# A nanobody against a putative collagen-binding domain-containing protein

The surface covered by this nanobody combined strands bearing aromatic and aliphatic side chains with neighbouring loops that offered exposed backbone. It belonged to a bacterial putative collagen-binding domain-containing protein.

Target sequence: MRNNLGYTVSYANKMDLAKMTPKGGLSSTGYCLAQTPSVGAEYLVYAPNGGSFTVNLSATTRVLNVEWFDPSSGSTTSGGSVSGGSTQTFTPPFSGDAVLYLVDAAGHN

Starting nanobody: QVQLVESGGGLVRPGGSLRLSCAASGSILNNLLVGWYRQAPGKQRELVARILFSLFTYYADSVKGRFTISRDNAKNAVYLQMNSLKPEDTAVYYCNAEDFLGEGVEYWGQGTQVTVSS

Structure prediction before any mutation:
């Protein structure tokens, strides 16, 4: 078991997992959970092999906050923000498997 | 085809514990978003807990602190440990899986009855 149970509880509190559904076709990794309302869209992407991957963000035109979660350390790192409207490439700032969280903070809660 | 078989339901007194099991076949757990739902008579089915990528868990507010979802990849099974059970927890509990690689194709078990009564 990883020594990050407190991290996973805190991280899970940021996202609306009850409303998100698998949409694997949105990411090149195949592991994407999302909800895409007009305001408050969020995406959770898992990259089991790490490295760069794409996410199709065409369902929203709004700005999404970018956060990286490193499962091996439990660390989170801000990735700034991106505008939706197109497919975009993301590169984890660490090696190993990676989790990407994208959220339109306006209207999400 | 993914199949889900629940077990572990039964009758318990208030304050008691049960452990539900959901055995999956036809796909490995890493490809599935697995959760537990429950439905009491006359009520809508509600999400109780989910486990995502072996990393994140979700719990409905009504069960936080009392229920724990977990998984065992070697047995291809997901568990719901239910402690401090209340009469309000009485319901049929369903295992649900959504296939990440099948674009969210959804599978349901047949359900297992949990009854909490004096």
């Amino acid at each position: 078991m990883r020594n990050n149970l407190g991290y996973t509880v805190s991280y899970a509190n940021k996202m609306d997992l009850a409303k998100m559904t698998p949409k694997g076709g949105l990411s090149s990794t195949g592991y994407c959970l999302a909800q895409t309302p007009s305001v408050g869209a969020e995406y959770l992407v898992y990259a089991p092999n790490g490295g760069s991957f794409t996410v199709n963000l065409s369902a929203t035109t709004r700005v999404l906050n970018v956060e990286w979660f490193d499962p091996s350390s439990g660390s989170t790192t801000s990735g700034g923000s991106v505008s939706g409207g197109s497919t975009q490439t993301f590169t984890p700032p660490f090696s190993g498997d990676a989790v990407l969280y994208l959220v339109d903070a306006a209207g999400h809660n | 085809q993914v199949q889900l078989v629940e077990s572990g339901g039964g009758l318990v007194r208030p304050g008691g514990s049960l452990r539900l099991s959901c055995a999956a076949s036809g796909s490995i757990l890493n490809n599935l978003l697995v959760g537990w739902y429950r439905q009491a008579p006359g009520k809508q089915r509600e999400l109780v807990a989910r486990i995502l990528f072996s990393l994140f868990t979700y719990y409905a507010d009504s069960v936080k602190g009392r229920f724990t979802i977990s998984r065992d990849n070697a047995k291809n099974a997901v568990y719901l440990q239910m402690n401090s059970l209340k009469p309000e927890d009485t319901a049929v509990y369903y295992c649900n899986a959504e296939d990440f690689l099948g674009e969210g194709v959804e599978y349901w078990g047949q359900g297992t009855q949990v009854t909490v009564s004096s």

All structures and mutation effects were inferred from computational predictions rather than measured. Each variant was built on the baseline, the best design up to that point. Numbering is sequential along each chain and follows no antibody scheme.

## CDR3 and the patch around target Tyr31

The first variant changed binder Phe100 to Leu, and the modelled interaction got stronger. Phenylalanine had touched target Pro22, Tyr31, Cys32 and Leu33, whereas leucine kept only Leu33. Nearby, binder Leu33 moved from target Pro22 to Leu17 and Leu33, and binder Asn31 traded a hydrogen bond to target Tyr31 for packing against Tyr46. The smaller residue may have let its neighbours settle better. This became the baseline.

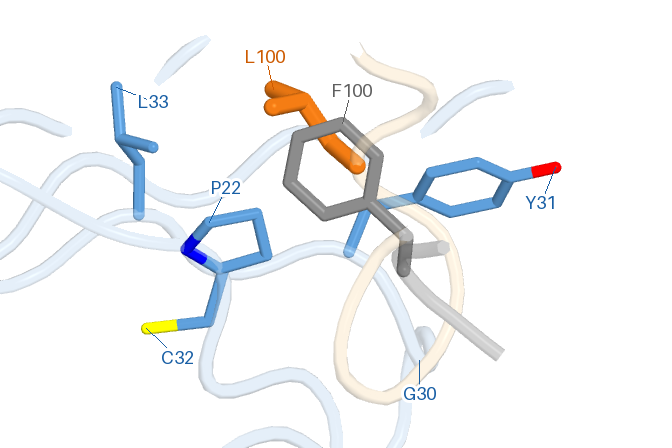
Binder Phe100 to Leu, with the old side chain gray, the new one orange, and target residues including Pro22, Tyr31 and Leu33 blue. The close-ups each come from a single predicted structure, whose polar contacts are dashed; the description keeps to bonds found in a majority of the models.

Next came Asn30 to Asp, Leu55 to Ile and Asp99 to Ser, which together strengthened the predicted interaction. Ile55 rested against target Phe69, which leucine had only grazed, while binder positions 30 and 99 made little contact before or after. Binder Phe53 also reached Phe69, suggesting a snugger hydrophobic cluster. All three mutations were carried forward.

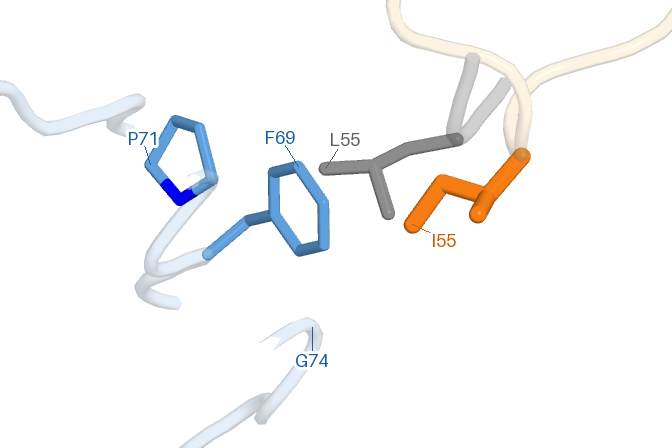
Binder Leu55 to Ile beside target Phe69, Pro71 and Gly74.

With Ser54 to Gly, Leu100 to Phe and Leu101 to Glu, the modelled interaction got weaker, so the baseline stayed. The pose shifted, and Gly54 gained backbone hydrogen bonds to target Asn4 and Leu5. However, binder position 100 lost its backbone bond to target Cys32, and Glu101 gave up leucine's packing on target Gly30 and Tyr31. A charged side chain probably suited that patch poorly.

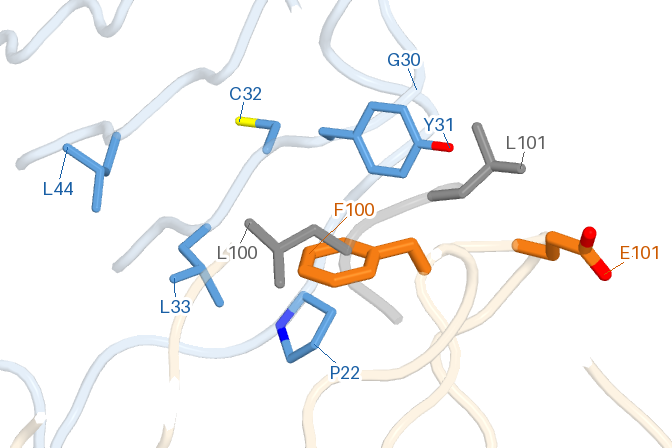
Binder Leu100 to Phe and Leu101 to Glu near target Gly30, Tyr31, Cys32 and Leu33.

Changing Glu103 to Pro made the computed interaction much weaker. Both residues merely brushed target Pro22, but backbone hydrogen bonds disappeared between binder Leu100 and target Cys32, and between binder Gly102 and target Gly24. Proline's restricted backbone may have distorted the loop.

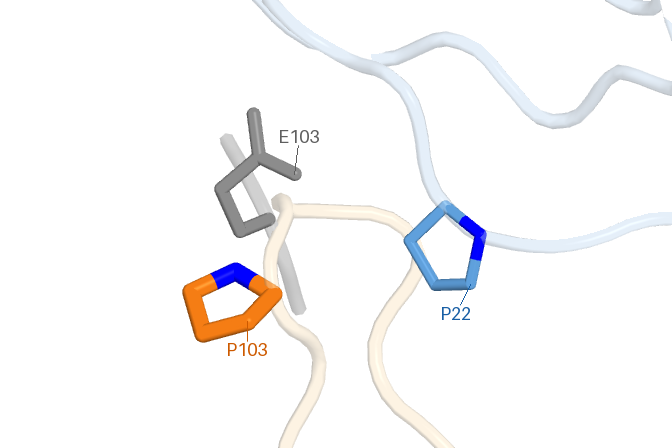
Binder Glu103 to Pro beside target Pro22.

## CDR2 and the target's strands

A variant combining Ile55 to Phe, Phe56 to Asn and Leu100 to Phe sharply weakened the modelled interaction. No reliable pose emerged, leaving the new contacts unknown. Binder Phe56 had nestled among target Ala12, Met15, Leu44 and Phe69, where a small polar residue would plausibly fit poorly, though the other mutations could have contributed.

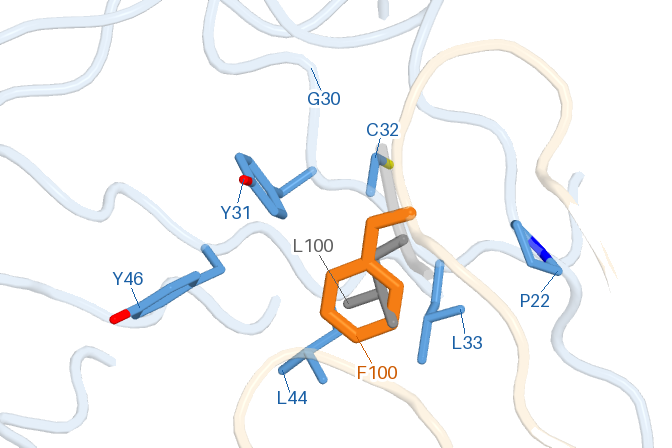
Binder Leu100 to Phe with target Pro22, Tyr31, Cys32 and Leu33.

Arg50 to Leu, Phe53 to Trp and Gly104 to Ser together left the predicted interaction far weaker, with the binder's placement uncertain. Leucine could not reproduce Arg50's hydrogen bond to the backbone of target Leu17. Tryptophan may also have crowded Phe53's site against target Tyr46, Phe69 and Val99, but the three effects could not be separated.

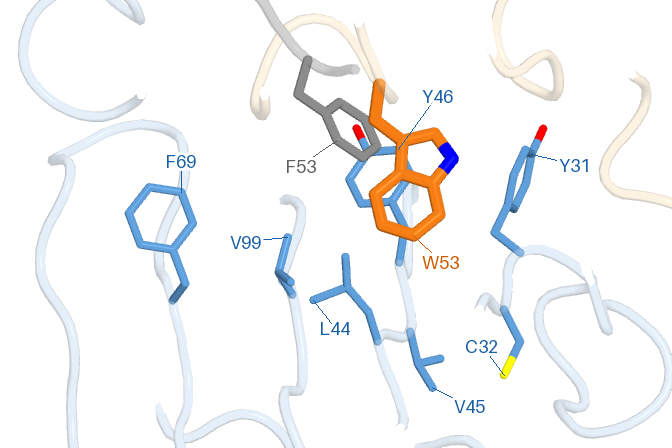
Binder Phe53 to Trp among target Leu44, Tyr46, Phe69 and Val99.

The next combination was Phe53 to Gly, Ile55 to Tyr and Leu101 to Pro, and the modelled interaction weakened greatly. In a shifted pose, Tyr55 touched target Phe69 and Pro71, and Pro101 still met target Gly30 and Tyr31. Gly53, however, retained none of the ring's packing, a likely contributor to the loss.

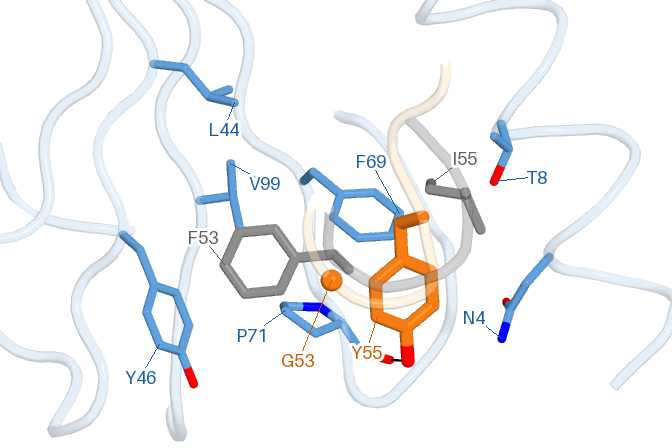
Binder Ile55 to Tyr and Phe53 to Gly near target Tyr46, Phe69, Pro71 and Val99.

## Beside target Pro22

Pairing Glu98 to Ser with Gly104 to Asp gave a much weaker computed interaction. Binder Glu98 had leaned on target Pro22, while Gly104 had skimmed it. Lost packing or added bulk could have mattered, but there was no dependable pose to examine.

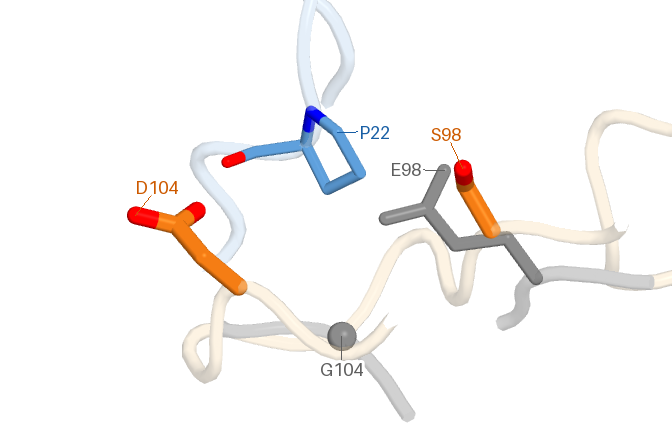
Binder Glu98 to Ser and Gly104 to Asp around target Pro22.

Gly104 to Arg, on its own, also weakened the modelled interaction severely and left the pose unresolved. Glycine's faint contact with target Pro22 did not explain so large an effect. The loop may have needed its small size or backbone freedom, consistent with the variants containing serine or aspartate here.

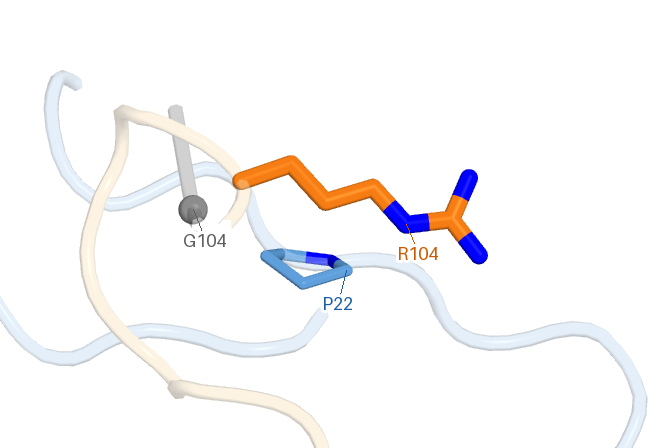
Binder Gly104 to Arg next to target Pro22.

## The tips of CDR2 and CDR3

When Ser54 to Gly was paired with Phe56 to Tyr, the modelled interaction got stronger, and both entered the baseline. Binder position 54 had no stable target contact either way. Tyr56 kept the packing against target Ala12, Met15 and Leu44 but dropped Phe69. These contacts did not explain the gain, and neither mutation could be credited alone.

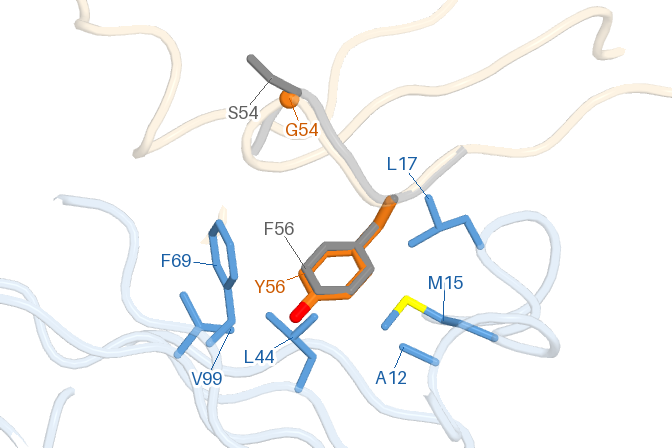
Binder Phe56 to Tyr and Ser54 to Gly with target Ala12, Met15, Leu44 and Phe69.

Gly102 to Tyr with Glu103 to Ile produced a far weaker predicted interaction and no trustworthy pose. In the baseline, Gly102 had formed backbone hydrogen bonds with target Gly24 and Gly30, and Glu103 had bonded to the backbone of target Gly25. The replacements probably disrupted this close approach.

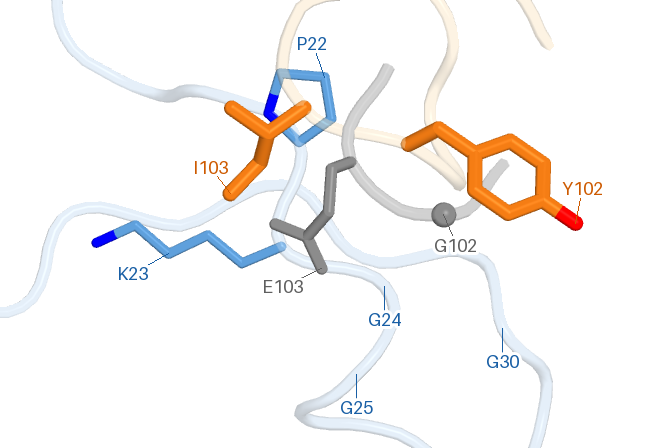
Binder Gly102 to Tyr and Glu103 to Ile, laid onto the earlier design's pose, near target Gly24, Gly25 and Gly30.

Reverting Ile55 to Leu weakened the modelled interaction. Both isomers lay against target Phe69, so the difference may have come from their branching and fit. This comparison suggested that isoleucine had contributed to the earlier triple mutation's gain.

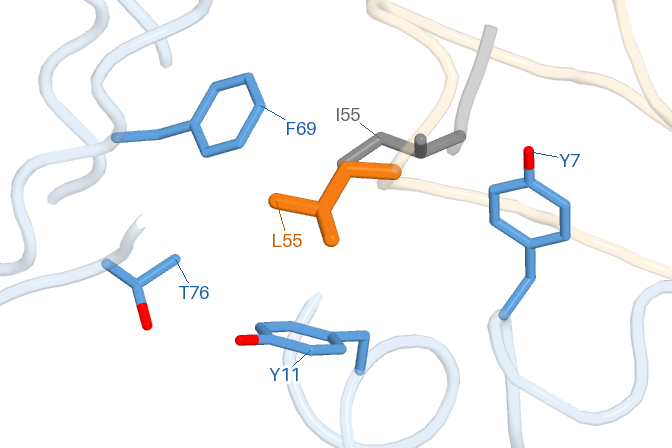
Binder Ile55 to Leu with target Tyr7, Tyr11, Phe69 and Thr76.

After Ile55 to Thr, Tyr58 to Ala and Leu100 to Lys, the computed interaction was much weaker. Thr55 still touched target Phe69, and Ala58 kept target Ala18 while adding Leu17. Lys100 met target Tyr31 instead of Leu33, binder Leu101 repacked, and Gly102 lost both backbone bonds. A disturbed CDR3 was therefore a plausible cause, although no mutation was isolated.

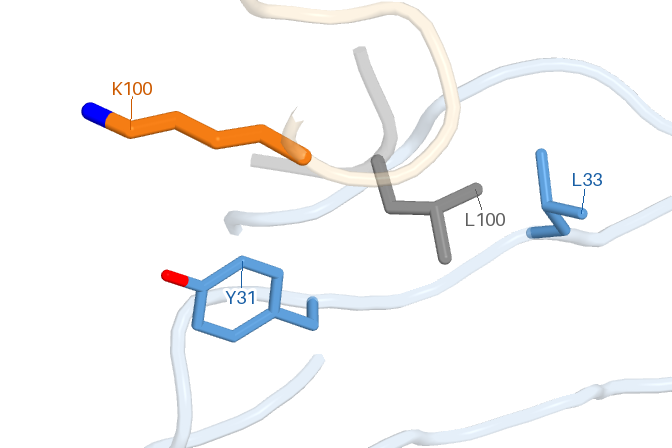
Binder Leu100 to Lys beside target Tyr31 and Leu33.

The single mutation Gly102 to Leu weakened the modelled interaction greatly. The backbone bonds to target Gly24 and Gly30 vanished, and leucine found no lasting contact in return. As with tyrosine here, a bulky side chain apparently kept the backbones from meeting.

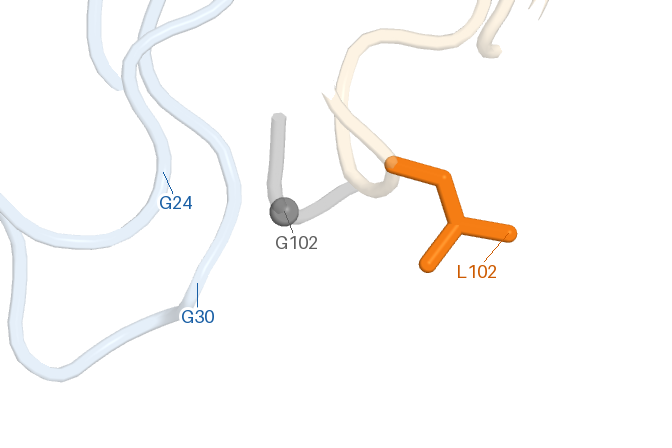
Binder Gly102 to Leu with target Gly24 and Gly30.

Changing Phe53 to Ile led to a far weaker predicted interaction. Isoleucine retained target Val99 but lost Tyr46. Being hydrophobic seemed insufficient here, perhaps because reaching that tyrosine required the longer, flat phenyl ring.

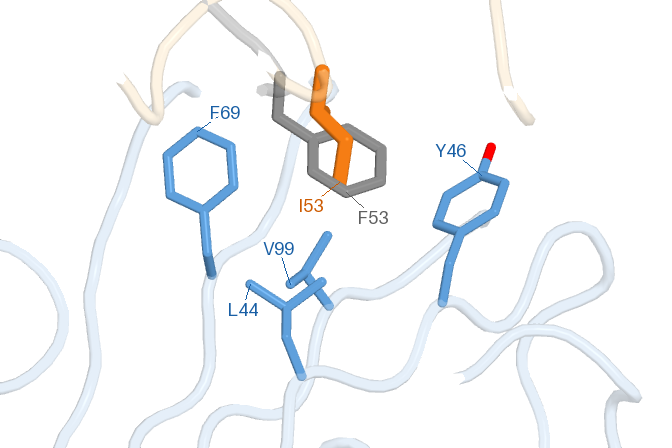
Binder Phe53 to Ile among target Leu44, Tyr46, Phe69 and Val99.

With Tyr56 to Ile, the modelled interaction also became much weaker. Packing against target Ala12, Met15 and Leu44 gave way to glancing contacts, and binder Leu33, Arg50 and Leu52 all lost their packing on target Leu17. The ring probably both filled its own site and helped seat its neighbours.

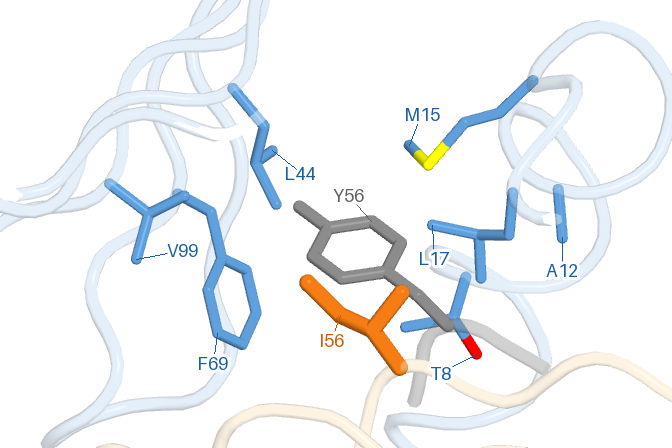
Binder Tyr56 to Ile near target Ala12, Met15, Leu17 and Leu44.

## The whole interface

The best design carried Asn30 to Asp, Ser54 to Gly, Leu55 to Ile, Phe56 to Tyr, Asp99 to Ser and Phe100 to Leu. Its modelled interaction was far stronger than the starting nanobody's, and its interface was predicted with confidence.

Final nanobody: QVQLVESGGGLVRPGGSLRLSCAASGSILDNLLVGWYRQAPGKQRELVARILFGIYTYYADSVKGRFTISRDNAKNAVYLQMNSLKPEDTAVYYCNAESLLGEGVEYWGQGTQVTVSS

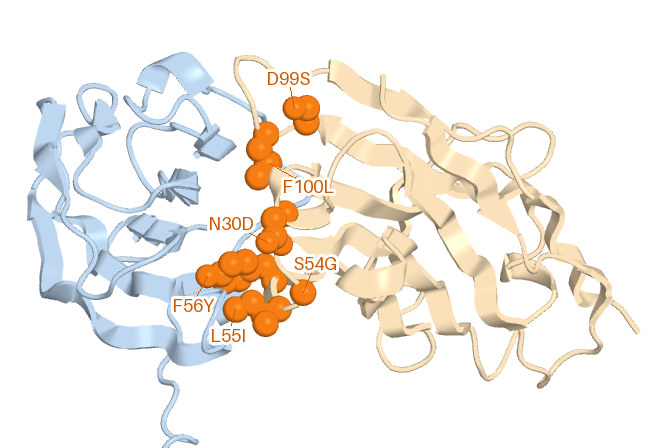
The final complex, with the target pale blue, the binder pale orange and side chains that differ from the start as orange spheres.

In CDR2, the predictions favored closely fitted hydrophobic side chains: Phe53 against target Tyr46 and Val99, isoleucine over leucine at 55 against target Phe69, and an aromatic ring at 56 against target Ala12, Met15 and Leu44. Binder Leu33, Arg50 and Leu52 gathered around target Leu17, though none was tested alone. The individual value of binder Asp30, Gly54 and Ser99 also remained uncertain, and Asp30 sat near the like charge of target Asp97.

In CDR3, the predictions favored leucine over phenylalanine at 100 against target Leu33, and a loop that approached the target's backbone closely. That loop had Leu101 on target Gly30 and Tyr31, Gly102 bonded to target Gly24 and Gly30, and Glu103 bonded to target Gly25. The predictions argued against side chains at binder positions 102 and 104, proline at 103, loss of the rings at 53 and 56 and, more tentatively, charges at 100 and 101.